Interviewer: The target is Protein Hit from Bacillaceae, with the sequence MNIMSTHDENCIFCKIIRGEIPGAKVFENEHVLAFLDISQVTKGHTLVIPKVHKKDIHELTPEIARNLFEVVPQIANAIKETYSPIGLNILNNNGEKAGQSVFHYHMHIIPRYGEGDGFGAVWKEHTSEYTPEKLQEIAGNISSRLS

The starting design is a minibinder of 94 residues: GEEIIRRLAKSGVEVKGMSEEEAREFAERYMENLGEKFTEKMVNILESAETVEAKNELIYAMKVVLYLKSVEDKLSEEERELLQRLLEELMSLQ

Structure prediction before any mutation:
């Protein structure tokens, strides 16, 4: 009855979930699959995905989001205990322009081992362009859509 | 050949996530590991894809296939069978 096969037969992550493509599984439960990203940007680079096919953050329901993030700390701790990284990045790209390549929602767990470890984010700060009044206006514009 | 490599590299550059150098290397490795016939099939599908989303997903799938093929001799028998079925499925696409 429930066509929860909210999967896409052409989606590479859906194929991995169904066992049609080999993957190095890290964790699996009723709702979530975690497996190693083959690129291994850093050692232990893990993807955590919902088993239900949702394109990006904008398609997640609260239930899917809760099930997904509920397991993330546990996986992160297992990575920490196994490889002793000095830190971890949790990254989710939403949209092609933000670097999303597979349109099945996924969170990256990227263990960090120091400078030159294969991962880097470039952030440019624009602090001097924003007065407290501008920040309150921006915040208000966003919050007005959340009620 | 070189024409197919150039076409695949061009598709890689058109899709976010690849520099010209990365796209060229990817295309060369693809040809080396998967052969001309399979590579040309993939390039044809890439060039006919209607959206950037579809191209992005196909490129990622091709990277997975390249990886599995490059380590084929280290896969279990069951994993080799899965790879073979995936290759056959991809060759059958229109």
């Amino acid at each position: 009855m429930n066509i929860m096969s909210t999967h896409d037969e052409n989606c590479i992550f859906c194929k991995i979930i169904r066992g049609e493509i080999p993957g190095a599984k890290v964790f699996e439960n009723e709702h979530v699959l975690a497996f190693l990203d083959i690129s291994q940007v850093t050692k232990g680079h893990t993807l955590v995905i919902p088993k239900v096919h949702k394109k990006d953050i904008h398609e997640l329901t609260p239930e899917i989001a809760r099930n997904l993030f509920e397991v993330v700390p546990q996986i992160a701790n297992a990575i920490k205990e196994t490889y002793s990284p000095i830190g971890l990045n949790i990254l989710n790209n939403n949209g092609e322009k933000a670097g999303q390549s597979v349109f099945h929602y996924h969170m990256h767990i990227i263990p960090r081992y120091g400078e030159g470890d294969g991962f880097g984010a470039v952030w440019k700060e624009h602090t001097s362009e924003y007065t407290p009044e501008k920040l309150q206006e921006i915040a208000g514009n966003i919050s007005s859509r959340l009620s | 050949g070189e024409e197919i490599i150039r076409r695949l590299a061009k598709s890689g550059v058109e899709v976010k996530g690849m520099s010209e150098e990365e796209a060229r290397e990817f295309a060369e490795r693809y040809m080396e590991n998967l052969g001309e016939k399979f590579t040309e099939k993939m390039v044809n599908i890439l060039e006919s894809a209607e959206t950037v989303e579809a191209k992005n997903e196909l490129i990622y799938a091709m990277k997975v296939v390249l990886y599995l093929k490059s380590v084929e001799d280290k896969l279990s028998e069951e994993e080799r069978e899965l790879l073979q079925r995936l290759l056959e499925e991809l060759m059958s696409l229109q």

Where do they meet?

Designer: Every structure and every effect on binding described here is computed, not measured. The binder's fourth helix lies against the target's hydrophobic Ile12, Phe13, Ile38, Val102 and Phe103. Its fifth helix meets target Lys15 and a loop carrying Glu20, Ile21 and Pro22. Each candidate is made from, and compared with, the best design so far, which we call the reference.

Interviewer: What happens with tyrosine in place of Leu82?

Designer: That leucine, in the fifth helix, rests against target Glu20 and Pro22. The candidate underperforms the reference in silico by a wide margin. No reliable bound arrangement emerges, perhaps because the ring is too bulky to fit beside the loop.

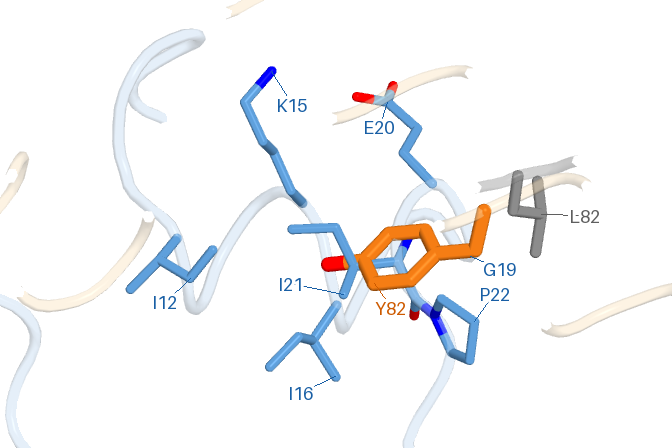
Tyrosine in place of Leu82, overlaid on the reference pose near target Glu20, Ile21 and Pro22, with the old side chain gray, the new one orange and target residues blue. Only one of the repeated predictions is pictured each time, with dashes for its possible hydrogen bonds; only those that persist from model to model count as bonds in the text.

Interviewer: And arginine in place of Tyr67?

Designer: Tyr67, in the fourth helix, covers target Ile38. This edit underperforms badly, and the binder's position becomes uncertain. A flexible, charged side chain is probably a poor substitute for a ring against isoleucine.

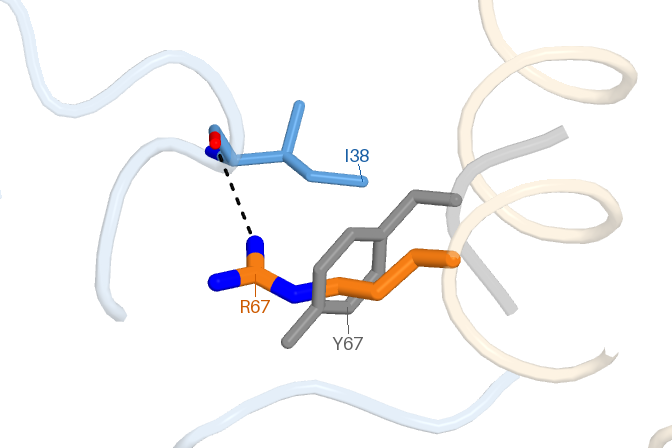
Arginine in place of Tyr67, beside target Ile38.

Interviewer: What about glutamine in place of Leu82, against target Glu20 and Pro22?

Designer: It comes out about level in silico, so leucine stays. Glutamine keeps both contacts and adds a hydrogen bond to the backbone of target Gly19. The position seems to tolerate a slender polar residue, though the bond may only repay the cost of shedding water.

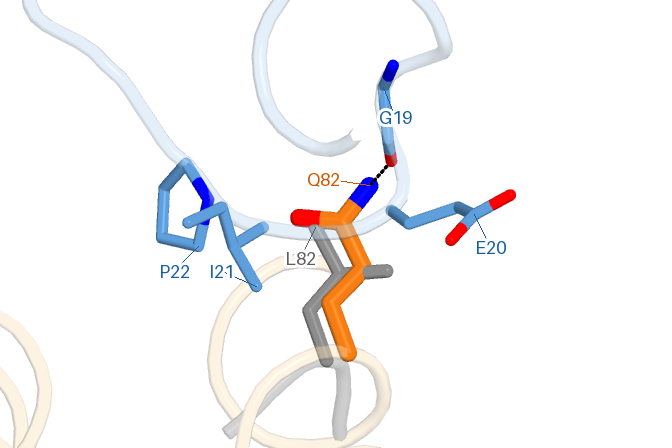
Glutamine in place of Leu82, with target Gly19 through Pro22.

Interviewer: How does asparagine fare in place of Tyr60?

Designer: Tyr60 reaches from the fourth helix to target Ile12, Phe13 and Val102. Asparagine underperforms, with no dependable placement on the target. It is likely too short and polar to span that hydrophobic patch.

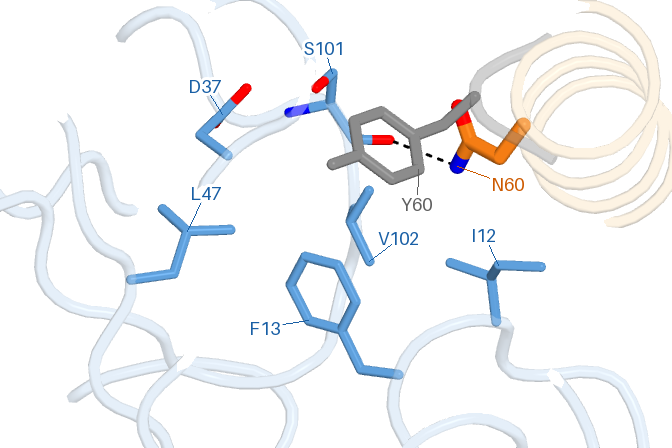
Asparagine in place of Tyr60, near target Ile12, Phe13 and Val102.

Interviewer: Suppose we have leucine in place of Val64 and glutamate in place of Leu82.

Designer: Val64, in the fourth helix, touches target Ile38, while Leu82 meets target Glu20 and Pro22. The pair underperforms heavily, leaving the complex ill defined. Glutamate might repel Glu20, or leucine might crowd the interface, but their effects cannot be separated.

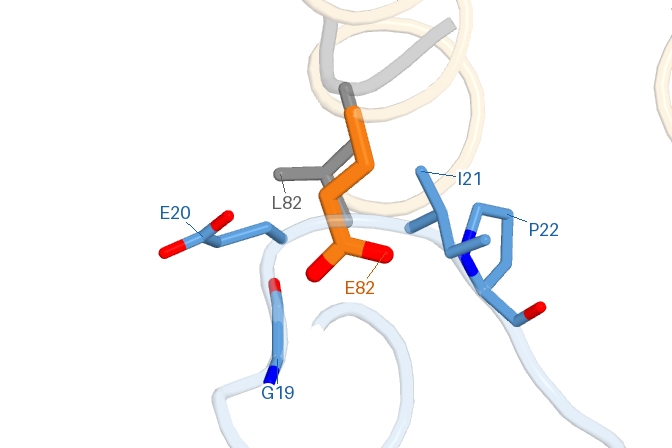
Glutamate in place of Leu82, beside target Gly19 through Pro22.

Interviewer: What does alanine in place of Lys63 do?

Designer: This fourth-helix lysine only grazes target Ile38. The candidate underperforms in silico and has no trustworthy binding geometry. So faint a contact does not explain the loss.

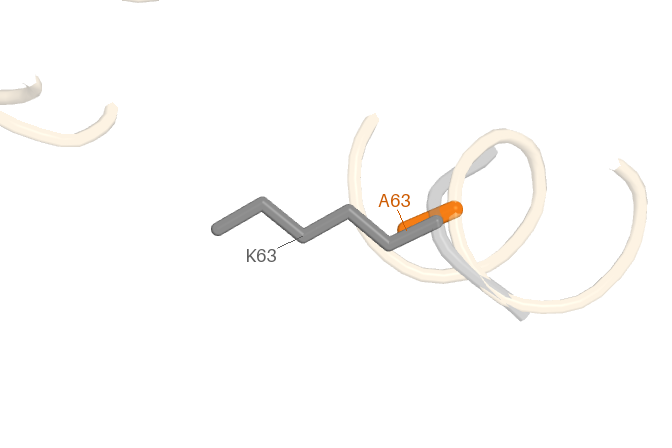
Alanine in place of Lys63, overlaid on the reference pose, with no target residue near enough to draw.

Interviewer: And proline in place of Leu68?

Designer: Leu68 leans on target Pro22 from the fourth helix. Proline underperforms severely, and the binder cannot be placed with confidence. It lacks the backbone amide hydrogen used in helical bonding, so it may distort the helix as well as remove leucine's contact.

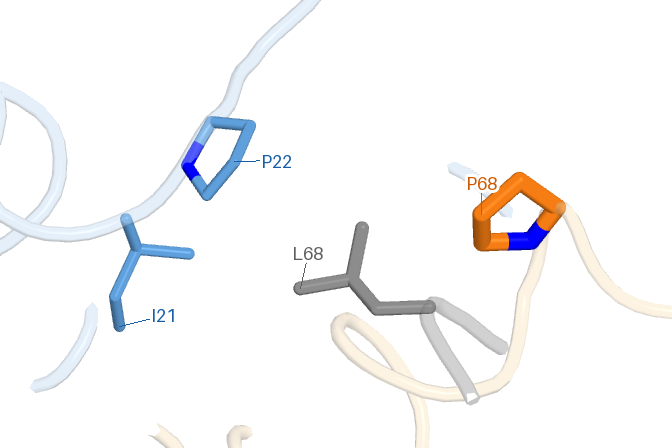
Proline in place of Leu68, overlaid on the reference pose near target Ile21 and Pro22.

Interviewer: What about methionine in place of Lys63, the residue that brushes target Ile38?

Designer: It underperforms by a large margin, again without a reliable pose. Both methionine and alanine remove a positive charge, so that charge may matter to the binder's fold or its attraction to the target. The contacts leave this open.

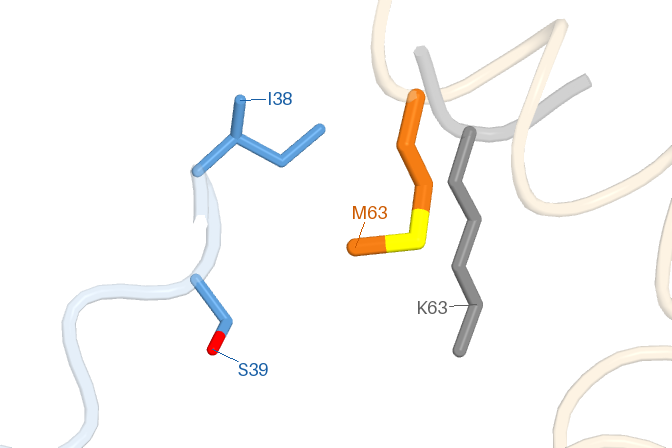
Methionine in place of Lys63, with target Ile38 and Ser39.

Interviewer: Take threonine in place of both Lys16 and Glu79.

Designer: Lys16, in the first helix, skims target Glu96 and Lys97, and Glu79, in the fifth, touches target Pro22. Together the edits underperform, and their contacts are uncertain. Threonine branches close to the backbone and generally suits helices poorly, which could matter at either site.

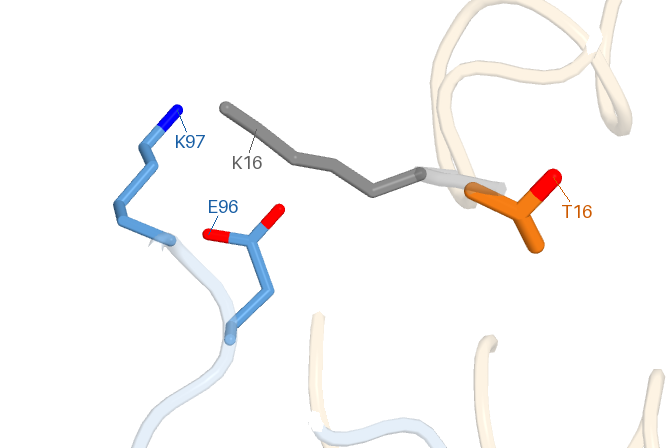
Threonine in place of Lys16, near target Glu96 and Lys97.

Interviewer: And methionine in place of both Val64 and Leu86?

Designer: Val64 meets target Ile38, and Leu86, in the fifth helix, meets target Ile21. This candidate underperforms, with no clear docking arrangement. Both positions stay hydrophobic, so shape or flexibility at either one may be responsible. The starting design remains the reference.

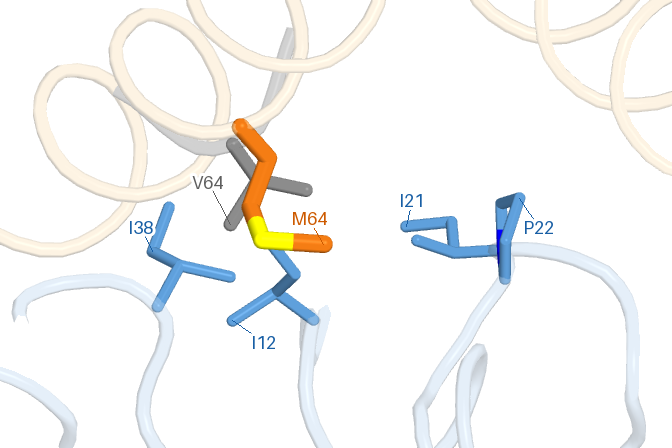
Methionine in place of Val64, among target Ile12, Ile21, Pro22 and Ile38.

Interviewer: What about tyrosine in place of Leu86, against target Ile21?

Designer: It outperforms the reference in silico by a wide margin and takes over as the reference. Tyr86 keeps the contact with Ile21 and also lies against target Lys15. Its broad ring plausibly covers both the isoleucine and the lysine's hydrocarbon stem. As the only edit, it gets the credit.

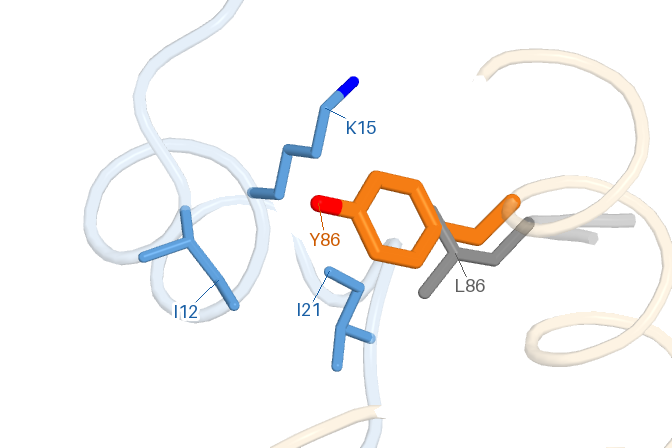
Tyrosine in place of Leu86, with target Ile12, Lys15 and Ile21.

Interviewer: On that background, what comes of phenylalanine in place of Leu68 and aspartate in place of Glu79?

Designer: Both original residues touch target Pro22. The candidate roughly matches the reference, and neither edit is kept. Both replacements still reach the proline, and preserving one hydrophobic and one acidic side chain may be why little changes.

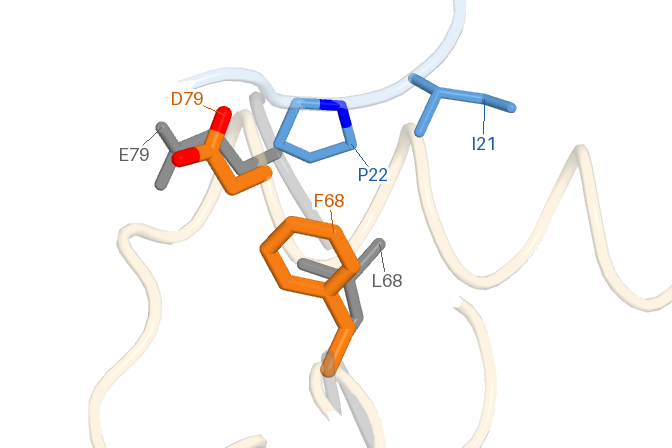
Phenylalanine in place of Leu68 and aspartate in place of Glu79, near target Ile21 and Pro22.

Interviewer: How about aspartate in place of Asn56, with leucine in place of Tyr60?

Designer: In this reference, Asn56 in the fourth helix lightly contacts target Glu96, Gln100 and Ser101, while Tyr60 covers target Ile12, Phe13 and Val102. The combination underperforms. Asp56 rests on Ser101 but brings its negative charge close to Glu96. Leu60 touches Ser101 and Val102, losing Ile12 and Phe13. Repulsion, lost coverage or both could be the cause, even though binder Tyr86 picks up a contact with Ile12.

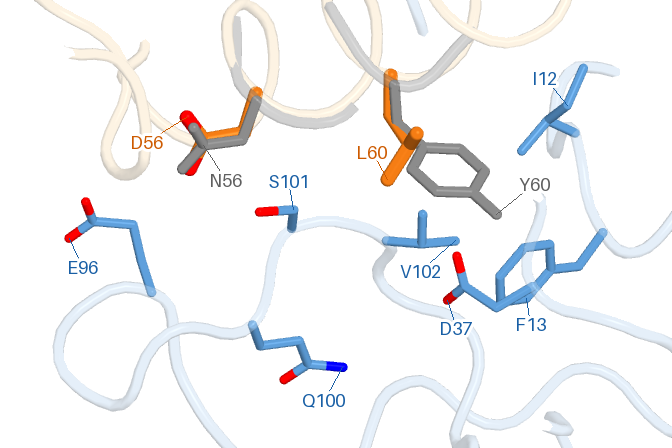
Aspartate in place of Asn56 and leucine in place of Tyr60, with target Ile12, Phe13, Glu96, Ser101 and Val102.

Interviewer: And serine in place of Val52, with arginine in place of Tyr60?

Designer: Val52, in the fourth helix, sits against target Glu96, and Tyr60 occupies the same hydrophobic patch. In silico, this pair greatly underperforms. Ser52 hydrogen-bonds to Glu96, and Arg60 forms a salt bridge with target Asp37 while still touching Val102. But it loses target Ile12 and Phe13, and the binder shifts. The new polar bonds apparently fail to make up for the lost packing.

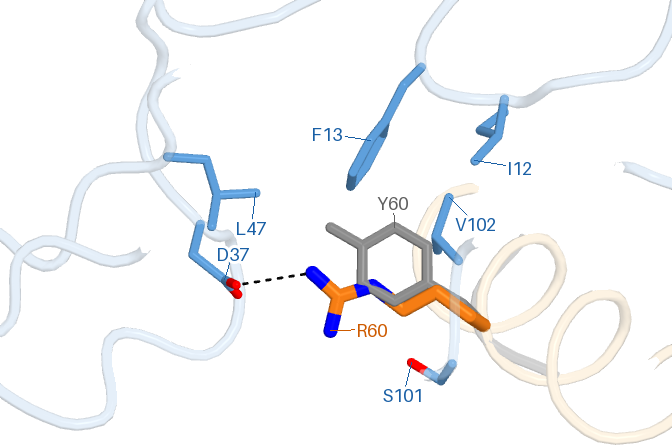
Arginine in place of Tyr60, near target Ile12, Phe13, Asp37 and Val102.

Interviewer: What about glutamine in place of Lys16 and leucine in place of Asn56?

Designer: Lys16 hydrogen-bonds to target Ser101 in this reference, and Asn56 just reaches target Glu96, Gln100 and Ser101. The candidate outperforms the reference in silico, and both edits are carried forward. Leu56 settles against target Phe103, while Gln16 only brushes Ser101 and binder Glu57 loses a contact with target Val102. Leucine against an aromatic ring is a plausible source of the gain, but neither edit appears alone.

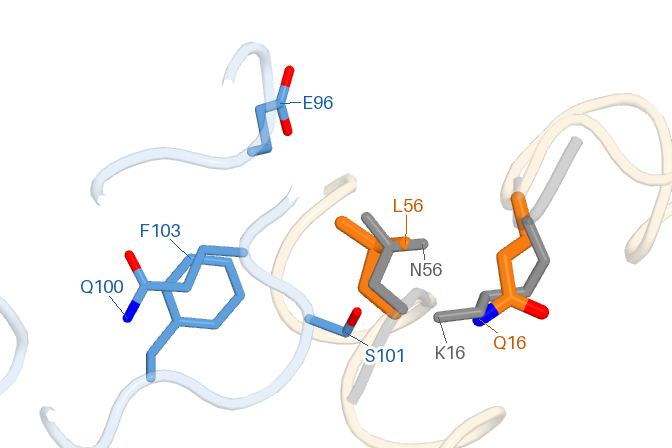
Leucine in place of Asn56 and glutamine in place of Lys16, with target Glu96, Gln100, Ser101 and Phe103.

Interviewer: Which design comes out best overall?

Designer: That one, with Gln16, Leu56 and Tyr86. It far outperforms the start in silico, and its interface is predicted with confidence. Its sequence is GEEIIRRLAKSGVEVQGMSEEEAREFAERYMENLGEKFTEKMVNILESAETVEAKLELIYAMKVVLYLKSVEDKLSEEERELLQRYLEELMSLQ

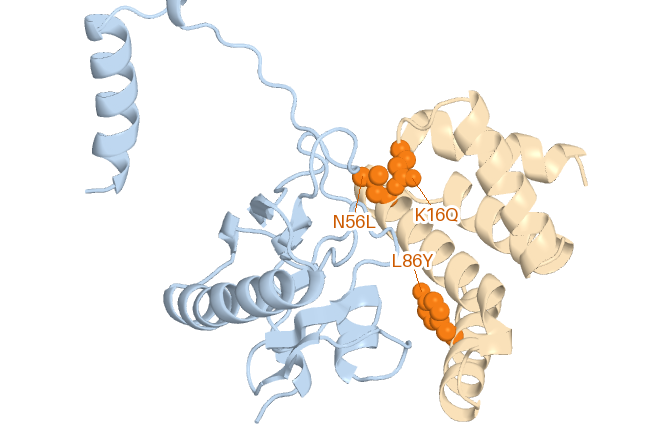
The whole final complex, with the target pale blue, the binder pale orange and the side chains that differ from the start as orange spheres.

Interviewer: So what does this target want from a binder?

Designer: The predictions favor broad coverage of its hydrophobic residues: tyrosine at binder position 86 against target Lys15 and Ile21, at 60 against Ile12, Phe13 and Val102, and at 67 against Ile38. They also favor leucine at 56 against target Phe103, at least alongside glutamine at 16.

Around these, the best design keeps Val52, Val64 and Lys63. Its Glu53 and Glu89 form salt bridges with target Lys55 and Lys15, and its Glu57 bonds to the backbone of target Phe103, though no edit probes those three. Near target Pro22, binder position 82 accepts leucine or glutamine, and phenylalanine at 68 with aspartate at 79 is tolerated.

The predictions argue against tyrosine at 82, proline at 68, nonpolar replacements for Lys63, and giving up the rings at 60 or 67. Less certainly, since the evidence comes from paired edits, they disfavor new acidic side chains beside target Glu20 or Glu96.